Replacements in a minibinder against FliT

The target was the flagellar protein FliT from Paenibacillus.

Target sequence: MNREEILEQLQSKYSEIVKCNQITLYYELEKEIDSCYEVLQSSSQDAYSEKELNLLQEVASLHQTIVGMMEVKKQQMTKLNQLAKDNYARTAVTESYFFDKQS

Starting binder: SPSSRSGRLSAAEIDAEIERLDRHLPPYRVMASIIGQAIERSEGISPERLAELREAYRRHAAAQ

A model of the two together, with the target as the first chain:
């Protein structure tokens, strides 16, 4: 697959993830995305064409959007983790208090 | 009341999801390398496009 085709594949995959707004689709496509990057890194040393530069700029912009989606998801999960720890800590203190009261 | 158990996650499961998100972040360093190569290999890039590519490079390189 040539460089232009690889950039088109990346742009298409990233666009689908952003359009669906579902980071789980990134997990499904991750191996294919990684393969595209591996090919791009070993691709032709020729100058990029205007079309290839357009695709690269679109891919780079979409990449940053996807990272932003992941950062939002991570912040949400971090808040859930803190709430879970707070609830567990309160539950554990309550149970310890009741058990210790037998004396 | 919602009877589904789908929303119940333990602290360990939440931690595992956070680690999965961190592990699966798109490859900033690889993207920066590819943008840098495109800038260096290409000739006749308009000043506006070159500025955009350099900014994209910096954003991806700095995210490391």
């Amino acid at each position: 697959m040539n460089r232009e085709e690889i950039l088109e594949q990346l742009q298409s995959k990233y666009s689908e993830i952003v359009k669906c707004n579902q980071i789980t689709l990134y997990y499904e496509l991750e191996k294919e995305i990684d393969s595209c990057y591996e090919v791009l890194q070993s691709s032709s040393q020729d100058a990029y064409s205007e079309k290839e530069l357009n695709l690269l700029q679109e891919v780079a912009s979409l990449h940053q959007t996807i990272v932003g989606m992941m950062e939002v998801k991570k912040q949400q999960m971090t808040k859930l983790n803190q709430l879970a720890k707070d609830n567990y800590a309160r539950t554990a203190v309550t149970e310890s208090y009741f058990f210790d009261k037998q004396s | 009341s919602p009877s589904s158990r789908s929303g119940r996650l333990s602290a360990a499961e939440i931690d595992a999801e956070i680690e999965r998100l961190d592990r699966h972040l798109p490859p900033y360093r690889v993207m920066a390398s590819i943008i840098g190569q495109a800038i260096e290999r290409s000739e006749g890039i308009s000043p506006e496009r070159l500025a955009e590519l350099r900014e994209a490079y910096r954003r991806h390189a700095a995210a490391q």

All structures and binding effects described here were computed rather than measured.

The first mutant was Gly7→Ser, in a binder loop with no steady target contact. Introduced into the starting design, it produced no net change in predicted binding. Serine made no lasting contact either, which probably explains the indifference.

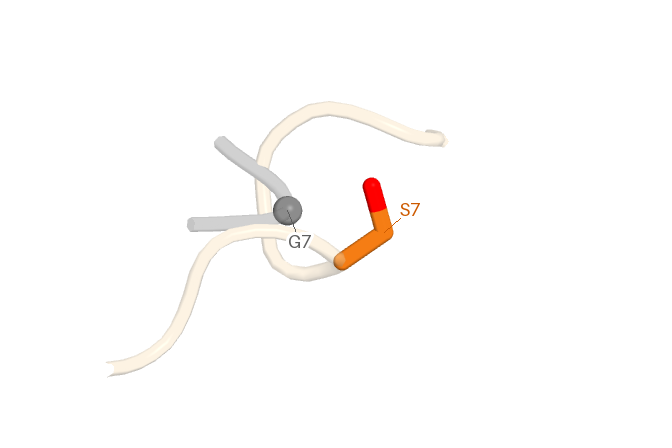
Gly7→Ser, with the old residue gray and the new one orange; target residues, blue in close-ups, are too distant to appear. Each close-up shows one of several predicted models, with close polar atoms joined by dashes; the description keeps to bonds found in a majority of the models.

Tyr28→Ser replaced a ring in binder helix 2 that lay against the target's His63 and Val67. Predicted affinity went up, and this mutant became the working design. Serine only grazed those residues, and binder Arg41 lost its hydrogen bond to target Gln45. The contacts do not explain the gain, though the bulky ring may have fitted awkwardly.

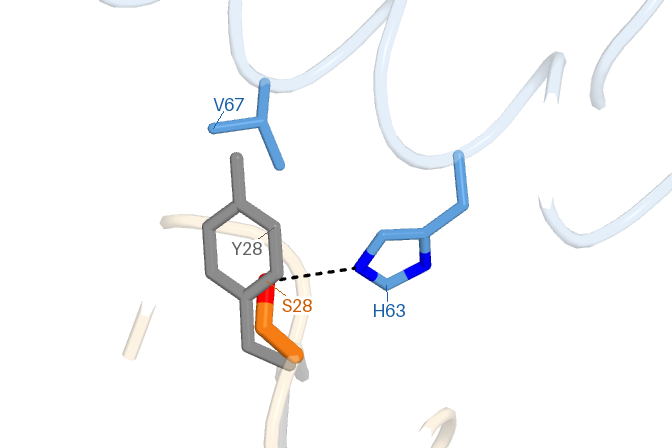
Tyr28→Ser beside target His63 and Val67.

Ala11→Gly altered a helix 1 residue that brushed target Asn81, while Pro27→Ala altered a loop residue resting on target Tyr37. Carrying both, the binder was predicted to bind about as well as the working design. Glycine still brushed Asn81, and Ala27 traded Tyr37 for a faint touch on target His63, apparently at little net cost.

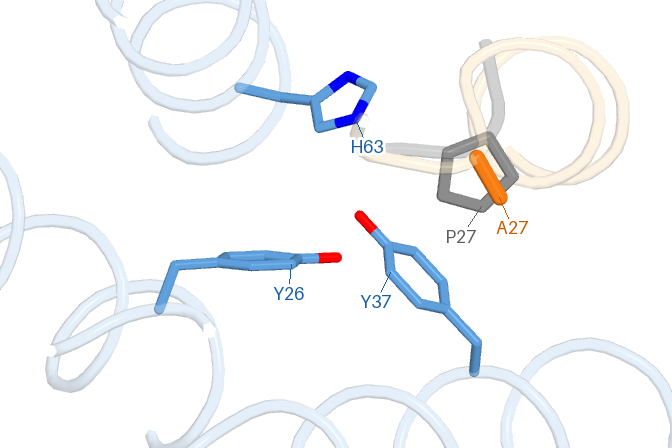
Pro27→Ala with target Tyr26, Tyr37 and His63.

Arg20→Gln and Leu53→Gln changed binder residues packed against target Tyr27 and Gln57, respectively. Together they produced a large predicted loss in binding. Gln20 kept its contact, but Gln53, in helix 3, barely reached the target, and binder Ser42 and Arg49 lost hydrogen bonds. A polar residue at 53 may have loosened this region, although neither replacement was tested alone.

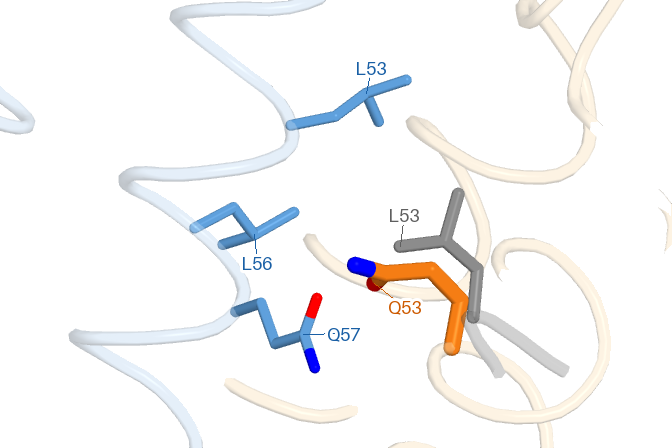
Binder Leu53→Gln near target Leu53, Leu56 and Gln57.

Ser3→Ala changed the binder's N-terminal loop, which had no steady hold on the target. Computed affinity stayed flat. Alanine made no lasting contact, and although binder Arg41 regained its hydrogen bond to target Gln45, that evidently counted for little.

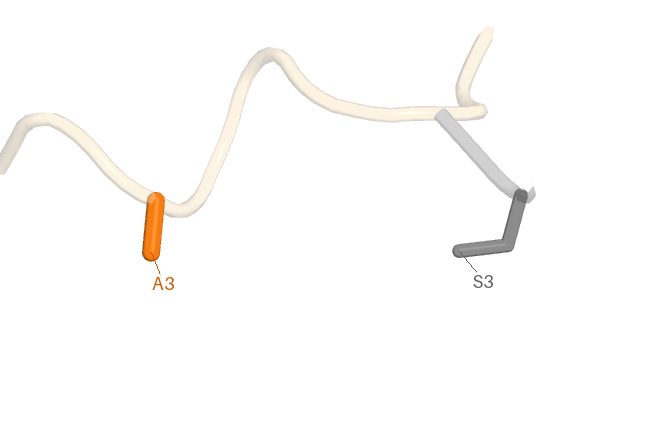
Ser3→Ala, with the old binder laid onto the new pose and no target residue close enough to draw.

Glu52→Phe and Leu53→Tyr replaced helix 3 neighbors that met target Gln57, the first through a hydrogen bond and the second through packing. With both, the binder was predicted to bind less well. Phe52 packed on Gln57, and Tyr53 lay against target Leu53, Leu56 and Gln57 and added hydrogen bonding. However, binder Ile35 lost target Leu56, so the rings may have displaced existing packing.

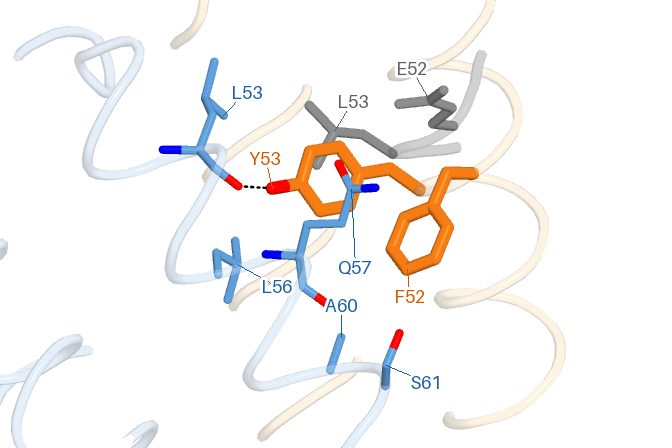
Glu52→Phe and Leu53→Tyr with target Leu53, Leu56, Gln57 and Ala60.

Ala56→Leu enlarged a helix 3 residue with no steady target contact. In the working design, it produced no net change in modelled binding. Leucine reached target Gln57 and Ala60, but this partly polar patch perhaps offered little reward for extra hydrocarbon.

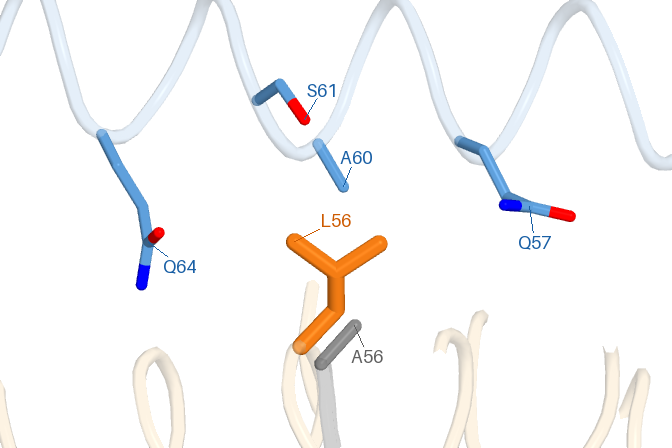
Ala56→Leu facing target Gln57, Ala60, Ser61 and Gln64.

Gln37→Phe changed a helix 2 residue that skimmed target Leu40 and Gln41. It came with His60→Tyr in helix 3, where histidine lay against target Ala60, His63 and Gln64. Predicted affinity fell sharply. Phe37 settled on target Gln45 and Tyr48, while binder Arg41 lost its hold on target Ser44 and Gln45. Tyr60 made hydrogen bonds but packed only on His63. Either larger ring could have disturbed the fit.

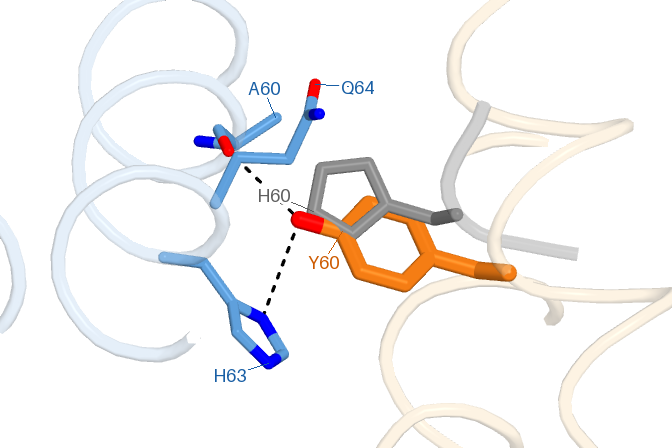
His60→Tyr with target Ala60, His63 and Gln64.

Ile14→Asp put a charge in helix 1, where isoleucine touched target Met77, Leu80 and Asn81, and Pro27→Leu changed the loop residue on target Tyr37. Carrying these, the binder was essentially unchanged in predicted binding. Asp14 kept only Met77, Leu27 retained Tyr37, and binder Arg23 gained a salt bridge to target Glu30. Gains and losses may have cancelled.

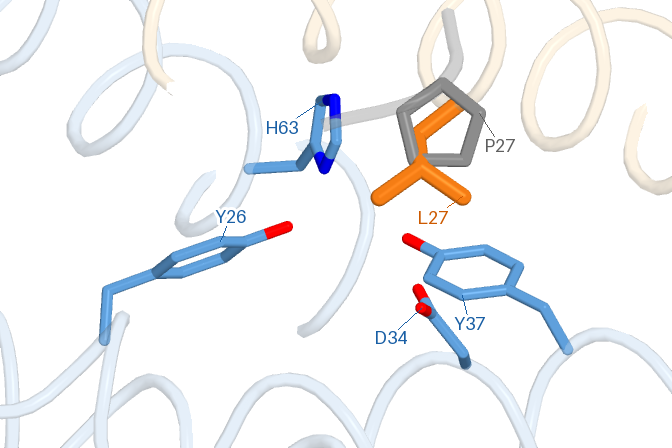
Pro27→Leu near target Tyr26, Asp34, Tyr37 and His63.

Gln37→Phe was next paired with Leu53→Ala, changing the binder's light contact with target Leu40 and Gln41 and its packing on target Gln57. The pair produced a large loss in predicted binding. Phe37 lay on target Tyr48, while Ala53 scarcely reached the target. Both positions had featured in earlier losses, so either could have been responsible.

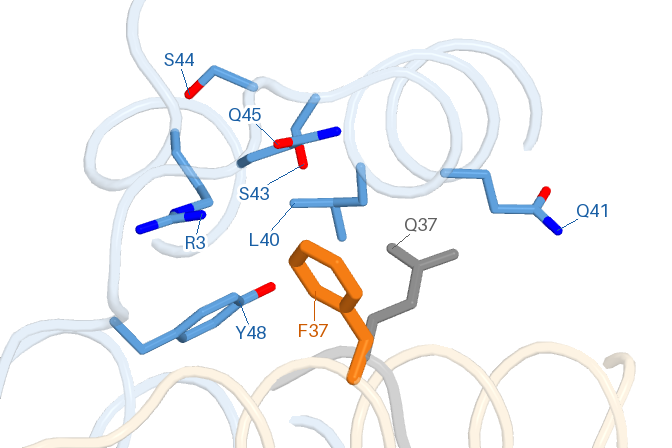
Gln37→Phe among target Leu40, Gln41, Gln45 and Tyr48.

Val30→Ile lengthened a helix 2 side chain lying on target Tyr37 and Gln41. Predicted affinity held level. Isoleucine kept the same partners, suggesting that either branched hydrophobic residue suited this surface.

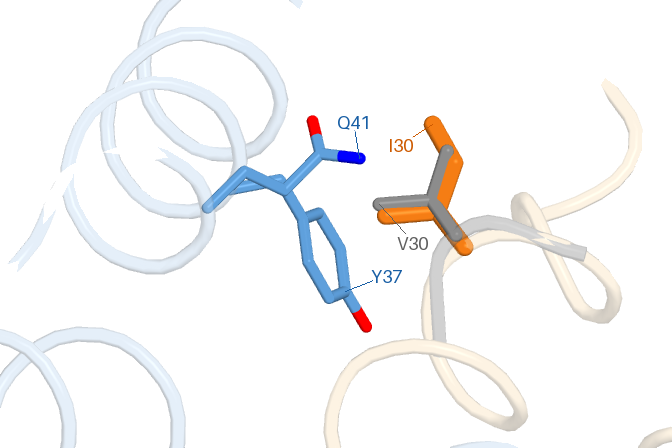
Val30→Ile against target Tyr37 and Gln41.

Arg20→Thr and Arg59→Leu removed binder arginines that leaned on target Tyr27 and Gln64, respectively. With both, the binder was expected to match the working design in binding. Each new residue kept the old contact, so neither site seemed to need a positive charge.

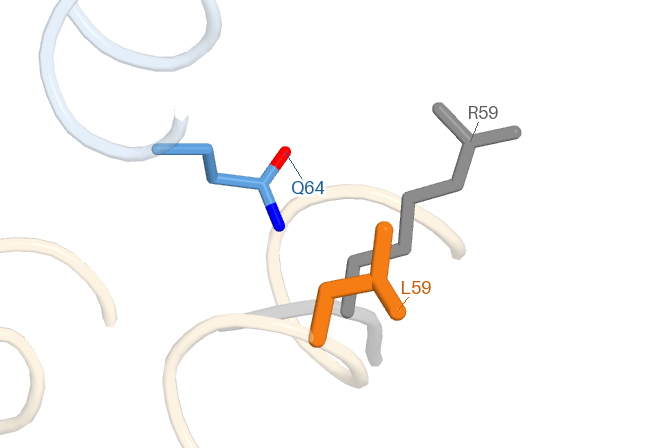
Arg59→Leu beside target Gln64.

Arg20→Trp again changed the binder residue on target Tyr27. Its companion, Arg41→Ser, shortened a helix 2 residue that touched target Ser44 and Gln45 but sat near the like charge of target Arg3. Together they produced no net change in predicted binding. Trp20 stayed on Tyr27, and Ser41 hydrogen-bonded to the backbone of target Asp46. Relief from repulsion may have offset the lost contacts.

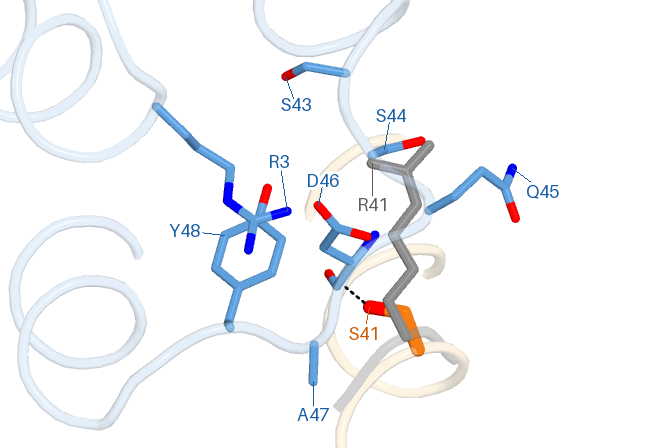
Arg41→Ser near target Arg3, Ser44, Gln45 and Asp46.

Met31→Asn changed a helix 2 residue nestled among target Tyr37, Val59, Ala60 and His63. Computed affinity dropped steeply. Asparagine made no steady contact, and binder Pro27 lost Tyr37. A short, polar side chain probably could not fill this largely hydrophobic pocket.

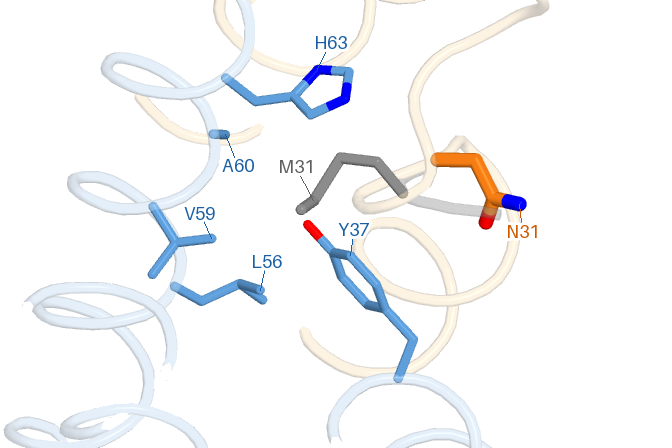
Met31→Asn with target Tyr37, Leu56, Val59, Ala60 and His63.

Asp15→Val replaced a helix 1 residue hydrogen-bonded to target Asn81, and Leu25→Ala trimmed a loop residue lying on target Met70. Carrying both, the binder was improved in predicted binding and became the working design. Val15 only brushed Asn81, and Ala25 only brushed target Tyr26 and Met70. These lighter contacts do not account for the gain, and neither replacement could be credited alone.

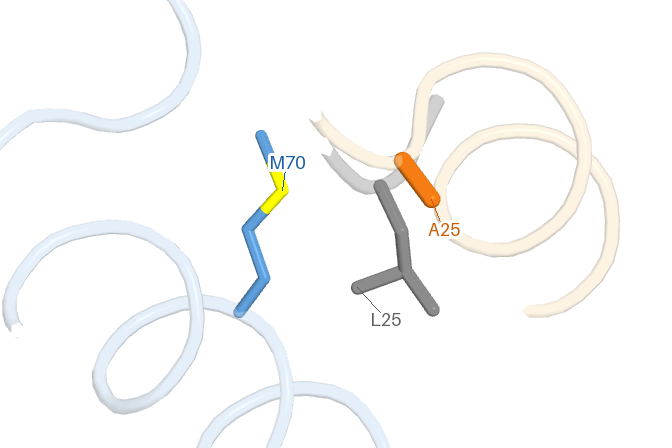
Leu25→Ala beside target Met70.

Met31→Trp enlarged the binder residue seated against target Tyr37, Val59 and Ala60. Introduced into the new working design, it produced a predicted loss in binding. Tryptophan hydrogen-bonded to Tyr37 and also reached target Leu56 and His63, but binder Ile35 lost Leu56. Taken with the asparagine mutant, this suggested a pocket suited to a flexible hydrophobic chain of methionine's size.

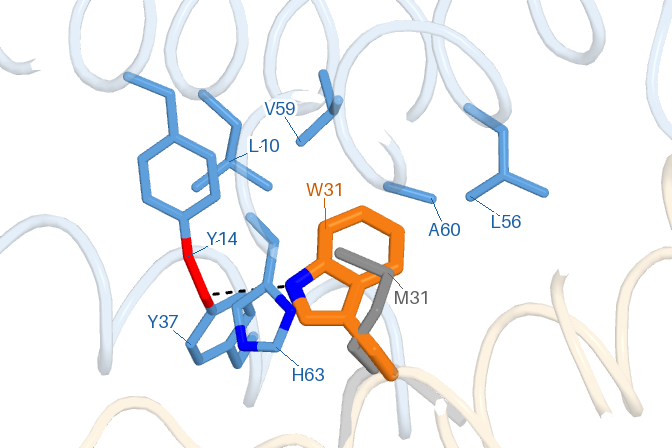
Met31→Trp among target Tyr37, Leu56, Val59, Ala60 and His63.

Glu17→Met changed a helix 1 residue on target Met77, and Pro26→His changed a loop residue tucked against target Tyr26, His63, Val67 and Met70. Predicted affinity went down. Met17 kept its partner, but His26 had no steady contact, and neighboring Pro27 lost target Tyr37. Losing the compact, rigid proline was the likelier cause, though it was not tested separately.

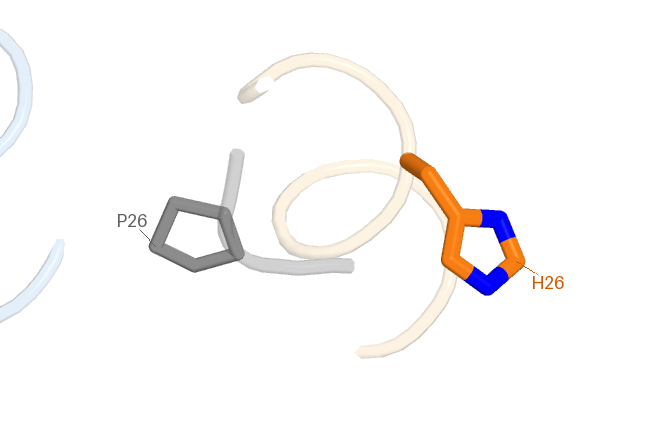
Pro26→His, with the old binder laid onto the new pose and no target residue close enough to draw.

Pro27→Ala was then tried alone, removing the ring that rested on target Tyr37. With it, the binder was impaired in predicted binding. Alanine barely met target His63, and binder His60 lost its hydrogen bond to that residue. The same replacement had been tolerated alongside Ala11→Gly, so proline may have mattered more once nearby Leu25 had been shortened.

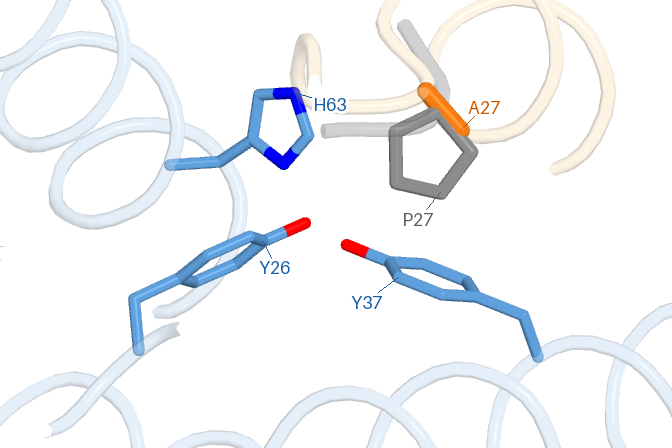
Pro27→Ala near target Tyr26, Tyr37 and His63.

Leu21→Ile changed a helix 1 residue packed against target Ile23, Met70, Lys73 and Lys74, while Leu53→Val shortened the binder residue on target Gln57. Together they produced a large predicted loss in binding. Ile21 kept all its partners, but Val53 no longer reached Gln57, and binder Glu52 lost its hydrogen bond there. Position 53 was again the suspect, although branching next to the backbone can strain a helix at either site.

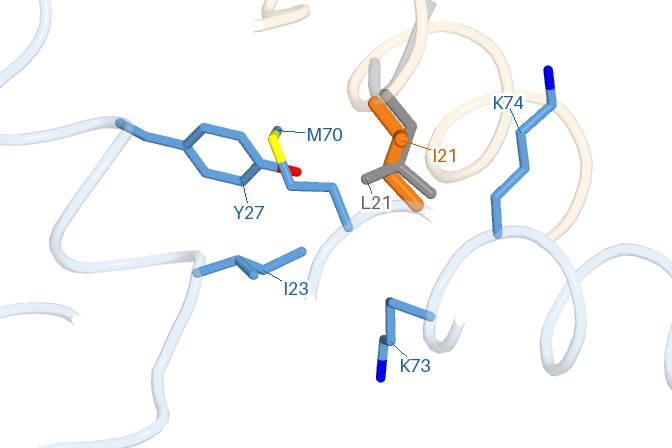
Leu21→Ile with target Ile23, Tyr27, Met70, Lys73 and Lys74.

The best design carried Asp15→Val, Leu25→Ala and Tyr28→Ser and was predicted to bind far better than the starting binder.

Final binder: SPSSRSGRLSAAEIVAEIERLDRHAPPSRVMASIIGQAIERSEGISPERLAELREAYRRHAAAQ

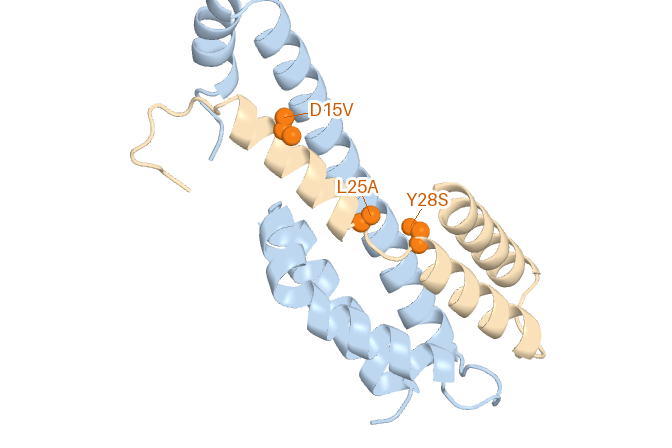
The final complex, with the target pale blue, the binder pale orange and the side chains changed from the start as orange spheres.

Against FliT, the predictions favored well-fitted hydrophobic side chains over added bulk. The clearest case was binder Met31, against target Tyr37, Val59 and Ala60, where both a short polar residue and a large ring fared worse. The predictions also favored keeping binder Pro26 against target Tyr26, His63, Val67 and Met70, and Pro27 on target Tyr37, at least once position 25 was alanine. Leucine appeared best at binder position 53, beside target Gln57: every mutant that changed it lost predicted affinity, although each carried a second replacement.

Binder Leu21, Val30, Ile34, Ile35 and His60 supplied further packing, with isoleucine equally acceptable at 30. Small residues were favored at 28 and, together with Val15, at 25, while positions 20, 41 and 59 seemed tolerant. The predictions argued against large rings at 31 and, less certainly, at 37, 52, 53 and 60, where additional contacts did not translate into better modelled binding.